Mutating a minibinder against a VapC family toxin

The target was the type II toxin-antitoxin system VapC family toxin from Aureimonas leprariae.

Target sequence: MKLLLDTHVLVWWLYKPELLSVPARKAINSGDNRLFVSAVSAYEIAAKHRLGKWPEVAELTREFDDILVSQSITSVPIASHQARMAALFHAEHRDPFDRLLAAQALSEEFHLITRDPVFAHFGVLTIW

Starting binder sequence: VDREAVLAAAASRNPILQYRYIKAVRKSGDAELMREAIEVSTNPQQRRFLRRELRELERRQRRQ

Here is the predicted structure of the unmutated complex.
Amino acid sequence: MKLLLDTHVLVWWLYKPELLSVPARKAINSGDNRLFVSAVSAYEIAAKHRLGKWPEVAELTREFDDILVSQSITSVPIASHQARMAALFHAEHRDPFDRLLAAQALSEEFHLITRDPVFAHFGVLTIW
Amino acid sequence: VDREAVLAAAASRNPILQYRYIKAVRKSGDAELMREAIEVSTNPQQRRFLRRELRELERRQRRQ
């Protein structure tokens, strides 16, 4: 399977993997699964760190790409059609980061690893 | 490079600790330590990365 990690799942995997559910840990640790992280998550992590809201991600912010490569995680760019899809969802959920992740997961057929039940409302396949 | 610390980190299930030892091992250029780290690692994603790095290191050493 192709697995897209939501932003908090990436950070928990790296720093506090015990906070992940058993199914999420098994999916990430399976050699049969390919791991992906969106450019959305890179932005969210760096922005929250700059604003002082997430001090523990300082190393990840500085060394993002090298850390991802060390874990065989592929970085996913945001395509313009995904950005337009995210903006045009009829759902009432307003978080732009969540909408972008949902659009990427639908268009590239990812299973999203997330604890947030809102993604099922977008029609995204989720693991938790 | 502290060999004992590298092997303990490789055997752990702590991905950020694994990243830090990977930096140290790559800097050392020690192919045998890298082979040992691969052997004890419990993380398939880490093993995949380390095997790729070991192949690159051995390729460079043949081109001396």

All structures and binding effects described here were inferred by computation, not measured.

1. Computationally, the binder carrying methionine in place of Ile16 bound comparably to the running best, at this point the starting design. In the binder's second helix, Ile16 had rested against target Leu14 and Tyr15 and shared a backbone hydrogen bond with Leu14. Methionine lacked that bond but extended the packing to target Glu59 and Ile67, perhaps an even trade. Isoleucine stayed.

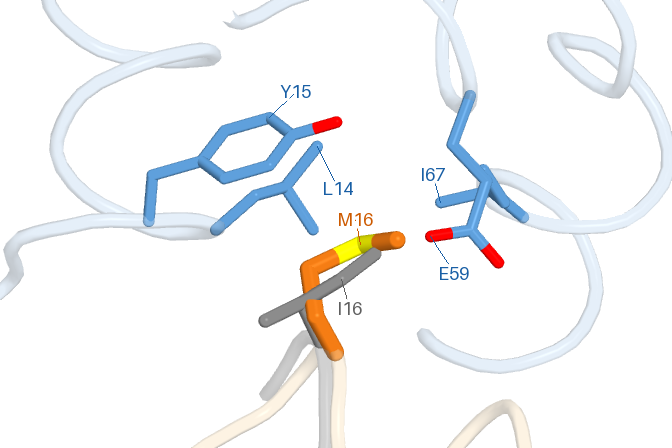
Methionine (orange) in place of binder Ile16 (gray), with target Leu14, Tyr15, Glu59 and Ile67 (blue). Here and below, any dashes link polar atoms that lie close in one sampled model; the text goes by what most predictions agree on, which may be fewer bonds.

2. With tyrosine in place of Arg48, the variant's predicted grip on the target was looser than before. Arg48, in the binder's fourth helix, had hydrogen-bonded to the backbone of target Gly31. A stiff ring may suit that loop less well than a flexible arginine, but the variant could not be placed reliably on the target, leaving the cause uncertain. Arginine was kept.

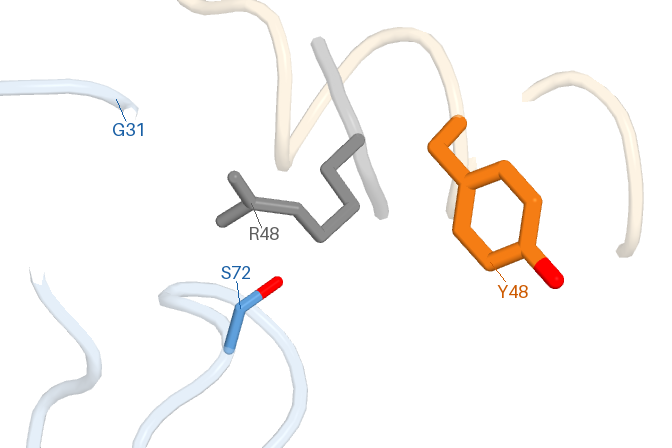
Tyrosine in place of binder Arg48, with target Gly31 and Ser72.

3. What methionine in place of Gln45 produced was weaker predicted binding. From the fourth helix, glutamine had hydrogen-bonded to the backbone of target Ser30 and Asn33, leaned on Leu35 and bonded through its own backbone to Ser72. The variant gave no dependable model of the complex and was dropped. Methionine has no amide, so the loss plausibly reflected a need for a polar partner beside the target's backbone.

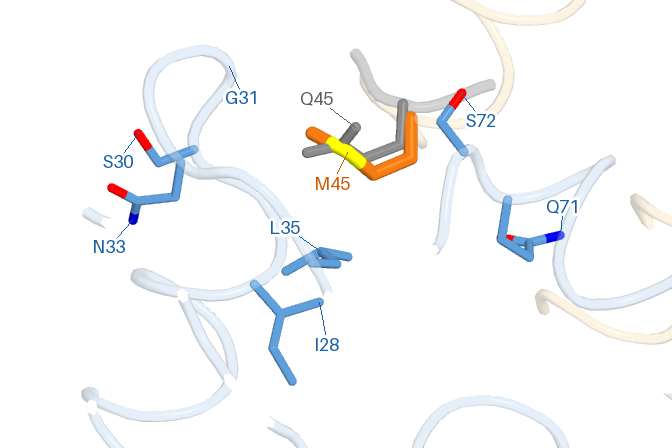
Methionine in place of binder Gln45, with target residues including Ser30, Asn33, Leu35 and Ser72.

4. With alanine in place of Pro15, the binder likely ranked alongside the running best in predicted affinity. This second-helix proline had touched target Trp13 and Leu14, its backbone bonding to Gln71. Alanine kept only the Leu14 contact, and binder Ile16 lost its backbone bond to Leu14. A new contact between binder Pro44 and target Asn29 may have compensated. The mutation was not adopted.

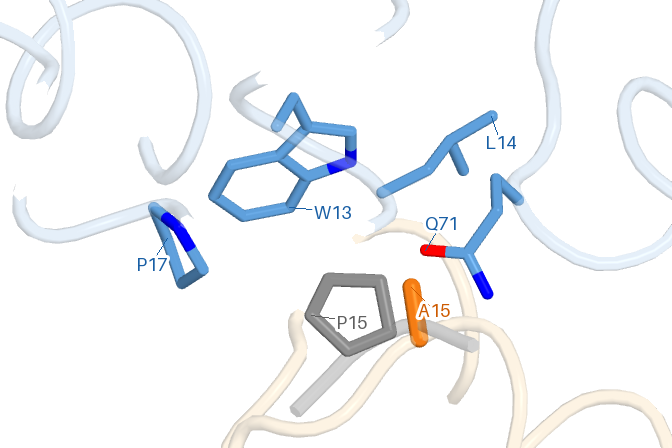
Alanine in place of binder Pro15, with target Trp13, Leu14, Pro17 and Gln71.

5. Methionine in place of Arg20 left predicted affinity diminished versus the running best. The arginine, in the second helix, had formed a salt bridge with target Glu59. No trustworthy bound structure emerged, but an uncharged methionine cannot make that pairing, which probably accounted for the decline. Arg20 remained.

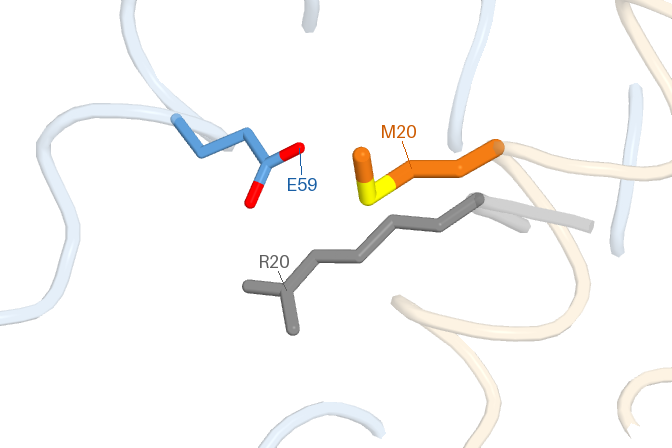
Methionine in place of binder Arg20, with target Glu59.

6. Computationally, the binder carrying lysine in place of Pro15 and tyrosine in place of Phe49 bound about as well as the running best. Lysine lay against target Trp13, Leu14 and Gln71, and its backbone bonded to that of Leu14 instead of to Gln71. In the fourth helix, tyrosine covered target Val69 and Ser70 as phenylalanine had. Binder Ile16 lost its bond to target Leu14, and binder Gln45 its bonds to Ser30 and Asn33, at no apparent net cost. Neither mutation was kept.

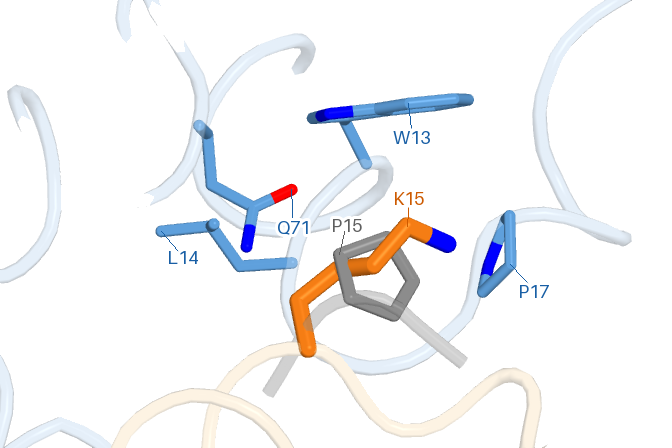
Lysine in place of binder Pro15, with target Trp13, Leu14, Pro17 and Gln71.

7. With asparagine in place of Gln18 and arginine in place of Tyr19, the variant's modelled grip was far looser than before. In the second helix, Gln18 had only grazed target Gln71, whereas Tyr19 had hydrogen-bonded to target Glu63 and spread across Glu63, Asp66, Ile67 and Ser70. Losing that broad aromatic contact seemed the likelier cause, but the mutations were not separated and the binding geometry was unresolved. Both were discarded.

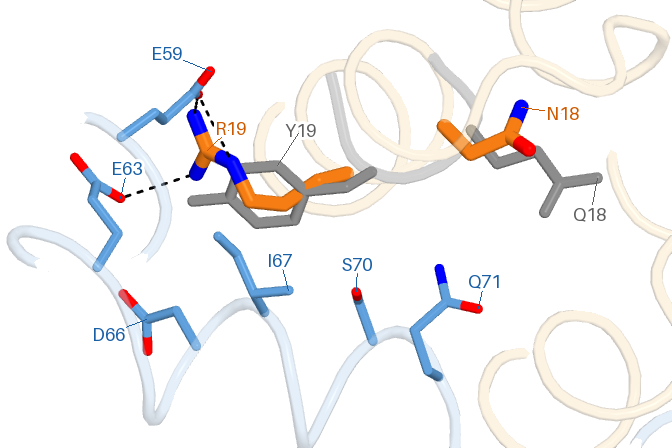
Asparagine and arginine in place of binder Gln18 and Tyr19, with target residues including Glu63, Asp66, Ile67, Ser70 and Gln71.

8. What valine in place of Ile16 produced was weaker computed binding. Valine keeps isoleucine's branching but is one carbon smaller, and it may have fallen short of filling the space by target Leu14 and Tyr15. That would fit the tolerance for the longer methionine, although this complex was too uncertain to show it. The running best stood.

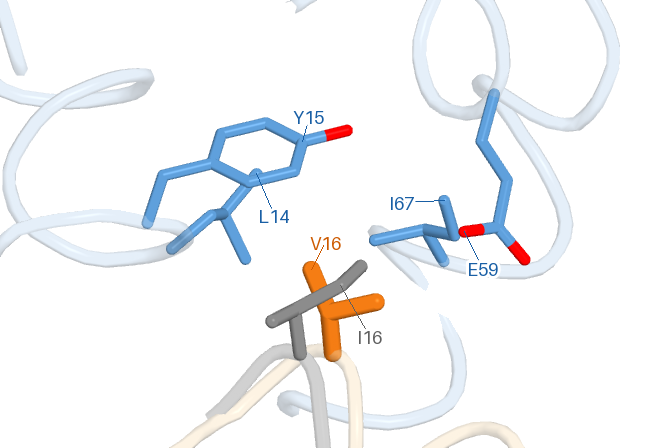
Valine in place of binder Ile16, with target Leu14, Tyr15, Glu59 and Ile67.

9. With phenylalanine in place of Gln18, the binder likely ranked far above the running best in predicted affinity. Where glutamine had merely brushed target Gln71, the ring settled against Ser70. Elsewhere, binder Asn43 gained a hydrogen bond to target Asn29, and binder Gln46 both touched and bonded to target Gln71, while Arg48 lost its bond to target Gly31. The flat ring may have seated the binder better along the target's helix. This variant became the running best.

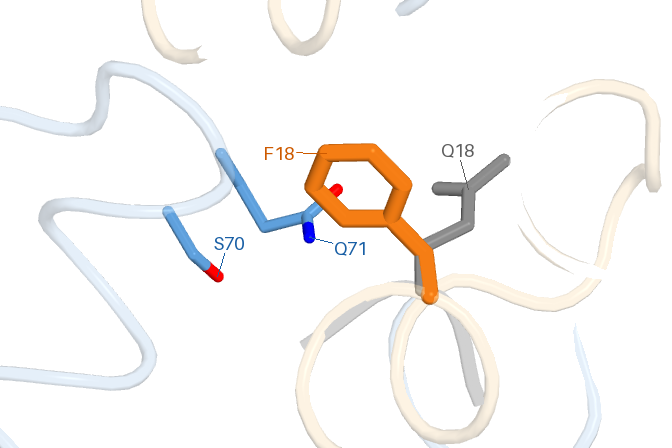
Phenylalanine in place of binder Gln18, with target Ser70 and Gln71.

10. Arginine in place of Phe18, together with phenylalanine in place of Gln45, left predicted affinity greatly diminished versus the running best. The pair removed both the ring on target Ser70 and the amide that bonded to the backbone of target Ser30 and Asn33. No reliable bound arrangement was found, and either loss could have been responsible. Neither mutation went forward.

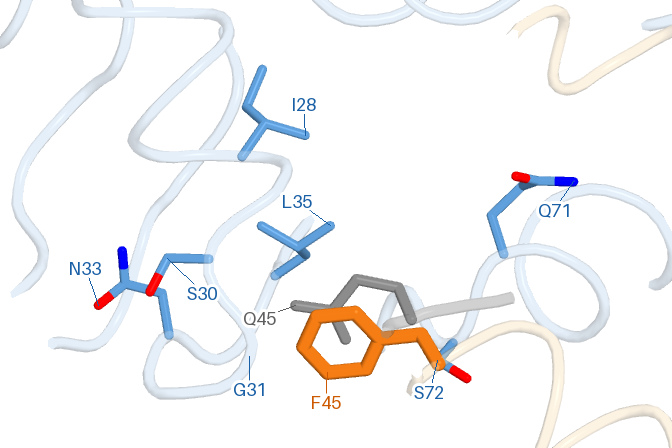
Phenylalanine in place of binder Gln45, with target residues including Ser30, Asn33, Leu35 and Ser72.

11. Computationally, the binder carrying valine in place of Ile16, now alongside Phe18, bound very unfavorably compared with the running best. Isoleucine had been touching target Leu14, Tyr15, Glu59 and Ile67, with a backbone bond to Leu14; valine held only Tyr15. Binder Pro15 and Asn43 also lost their bonds to target Gln71 and Asn29, respectively. New contacts from Tyr19 to target Asp66 and from Gln45 to target Ser72 evidently did not compensate. Valine again appeared too small and was rejected.

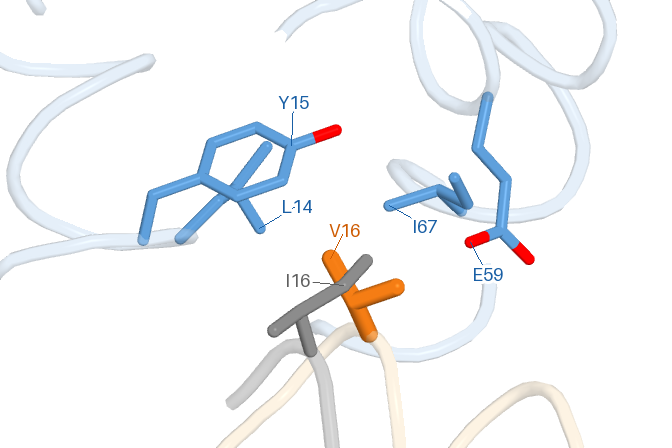
Valine in place of binder Ile16, with target Leu14, Tyr15, Glu59 and Ile67.

12. With asparagine in place of Pro15 and tyrosine in place of Phe49, the variant's predicted grip was tighter than before. Asparagine preserved proline's contacts and added a hydrogen bond to the backbone of target Trp13, while tyrosine stayed on Val69 and Ser70. Binder Gln45 and Arg48 gained bonds to the backbone of target Ile28 and Gly31, respectively, and Arg20 pressed against target Glu59. Ile16 stopped packing against target Leu14, and Asn43 lost its bond to target Asn29. The new amide offered a plausible explanation, but neither mutation was tested alone. Both entered the running best.

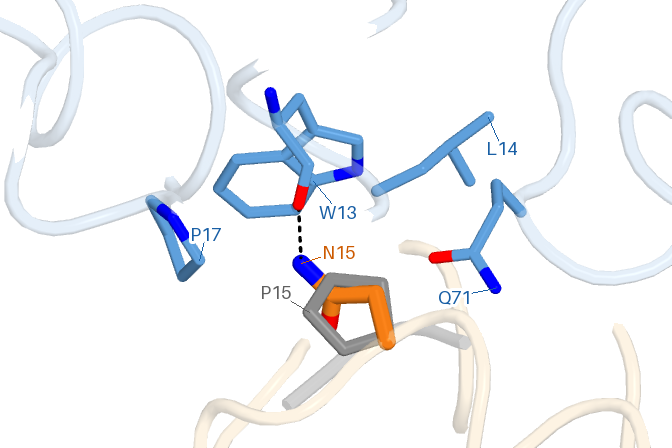
Asparagine in place of binder Pro15, with target Trp13, Leu14, Pro17 and Gln71.

13. What asparagine in place of Gln45 produced was tighter predicted binding. The shorter residue kept the hydrogen bonds to target Ile28 and Ser72 and the contact with Leu35, but gave up the bonds to Ser30 and Asn33. The contacts alone therefore did not explain the gain; possibly a less flexible amide cost less to hold in position. The mutation was carried forward.

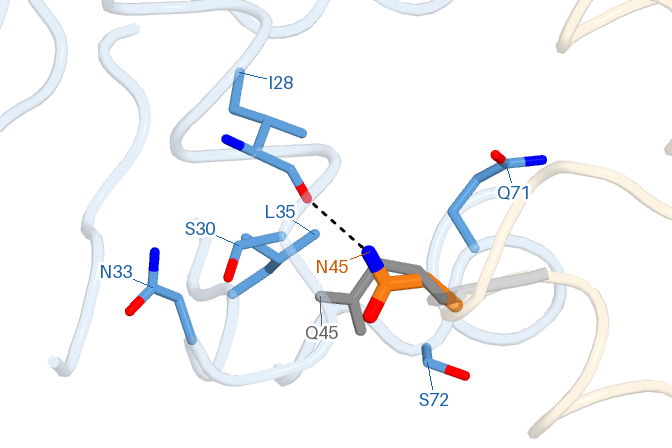
Asparagine in place of binder Gln45, with target residues including Ile28, Leu35 and Ser72.

14. With methionine in place of Ile16, the updated binder likely ranked alongside the running best in computed affinity. Methionine added target Leu14 to the packing against Tyr15, Glu59 and Ile67, but again forfeited the backbone bond. Binder Asn15 now touched target Gln71 without bonding to it, and Tyr19 lost contact with target Ser70. The longer side chain seemed to fit without any advantage, and isoleucine stayed.

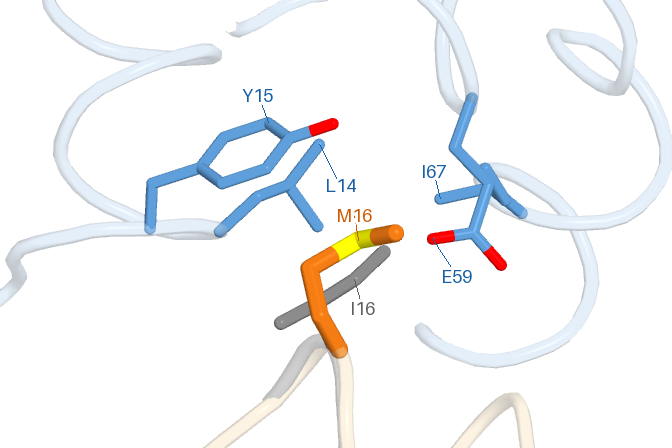
Methionine in place of binder Ile16, with target Leu14, Tyr15, Glu59 and Ile67.

15. With proline in place of Thr42, predicted affinity was retained from the running best. Neither residue at this binder loop position made lasting contact with the target, which probably explained the indifference. The backbone of binder Tyr49 gained a hydrogen bond to target Ser72, to no evident benefit. Threonine was kept.

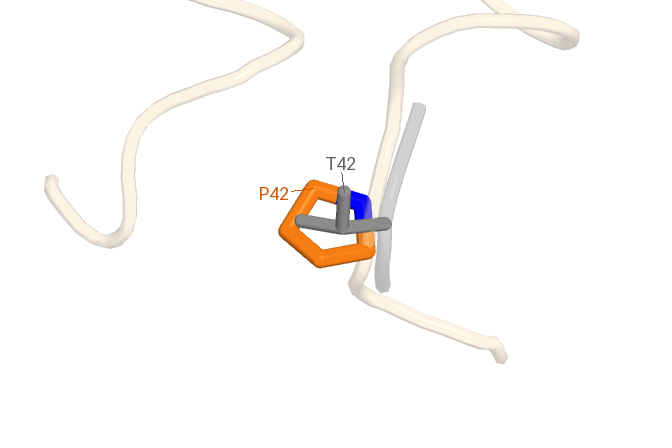
Proline in place of binder Thr42, with no target residue near enough to be drawn.

16. Computationally, the binder carrying leucine in place of Phe18 bound far less favorably than the running best. Phenylalanine had rested on target Ser70, but leucine found no stable partner. Binder Ile16 also lost contact with target Glu59, although Asn43 gained a bond to target Gln71. Hydrophobicity alone appeared insufficient, suggesting that the ring's reach or flat shape mattered. Phenylalanine remained.

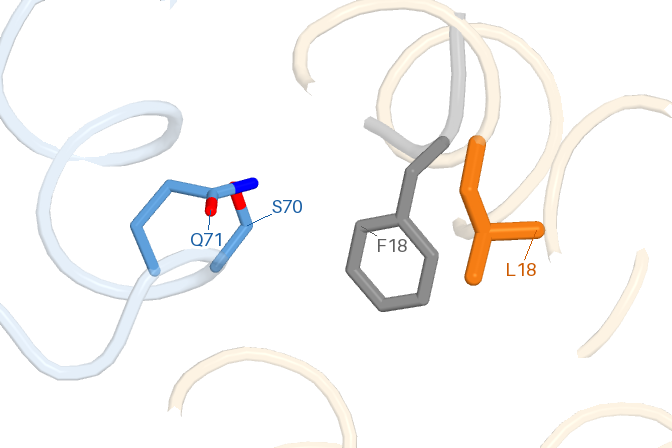
Leucine in place of binder Phe18, with target Ser70 and Gln71.

The best design overall was variant 13, which carried Asn15, Phe18, Asn45 and Tyr49. It was predicted to bind far better than the starting design, with a confidently modelled interface.

Final binder sequence: VDREAVLAAAASRNNILFYRYIKAVRKSGDAELMREAIEVSTNPNQRRYLRRELRELERRQRRQ

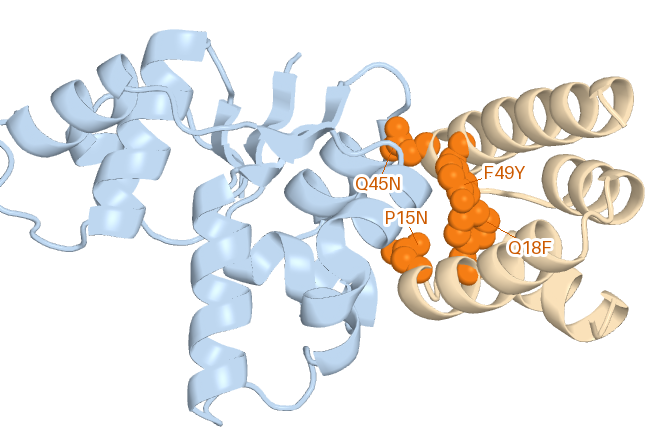
The whole final complex, with the target in pale blue, the binder in pale orange and the side chains that differ from the start as orange spheres.

On the binder's second helix, the predictions favored an aromatic ring at position 18 against target Ser70, and a hydrophobic residue the size of isoleucine or methionine at 16, near target Tyr15 and Ile67. Beside them, Tyr19 lay across the target helix from Glu63 to Ser70, and the positive Arg20 and Lys23 paired with target Glu59 and Glu63. Position 15 was more permissive, with asparagine able to bond to the backbone of target Trp13, though its gain was seen only together with Tyr49.

On the fourth helix, the predictions favored an amide at 45, preferably asparagine, facing the target's backbone at Ile28, and arginine over tyrosine at 48, near target Gly31. Binder Gln46 engaged target Gln71, and either phenylalanine or tyrosine at 49 covered target Val69 and Ser70. The predictions argued against valine at 16, leucine at 18, removing the charge at 20 and a nonpolar side chain at 45, and, less directly, against replacing Tyr19.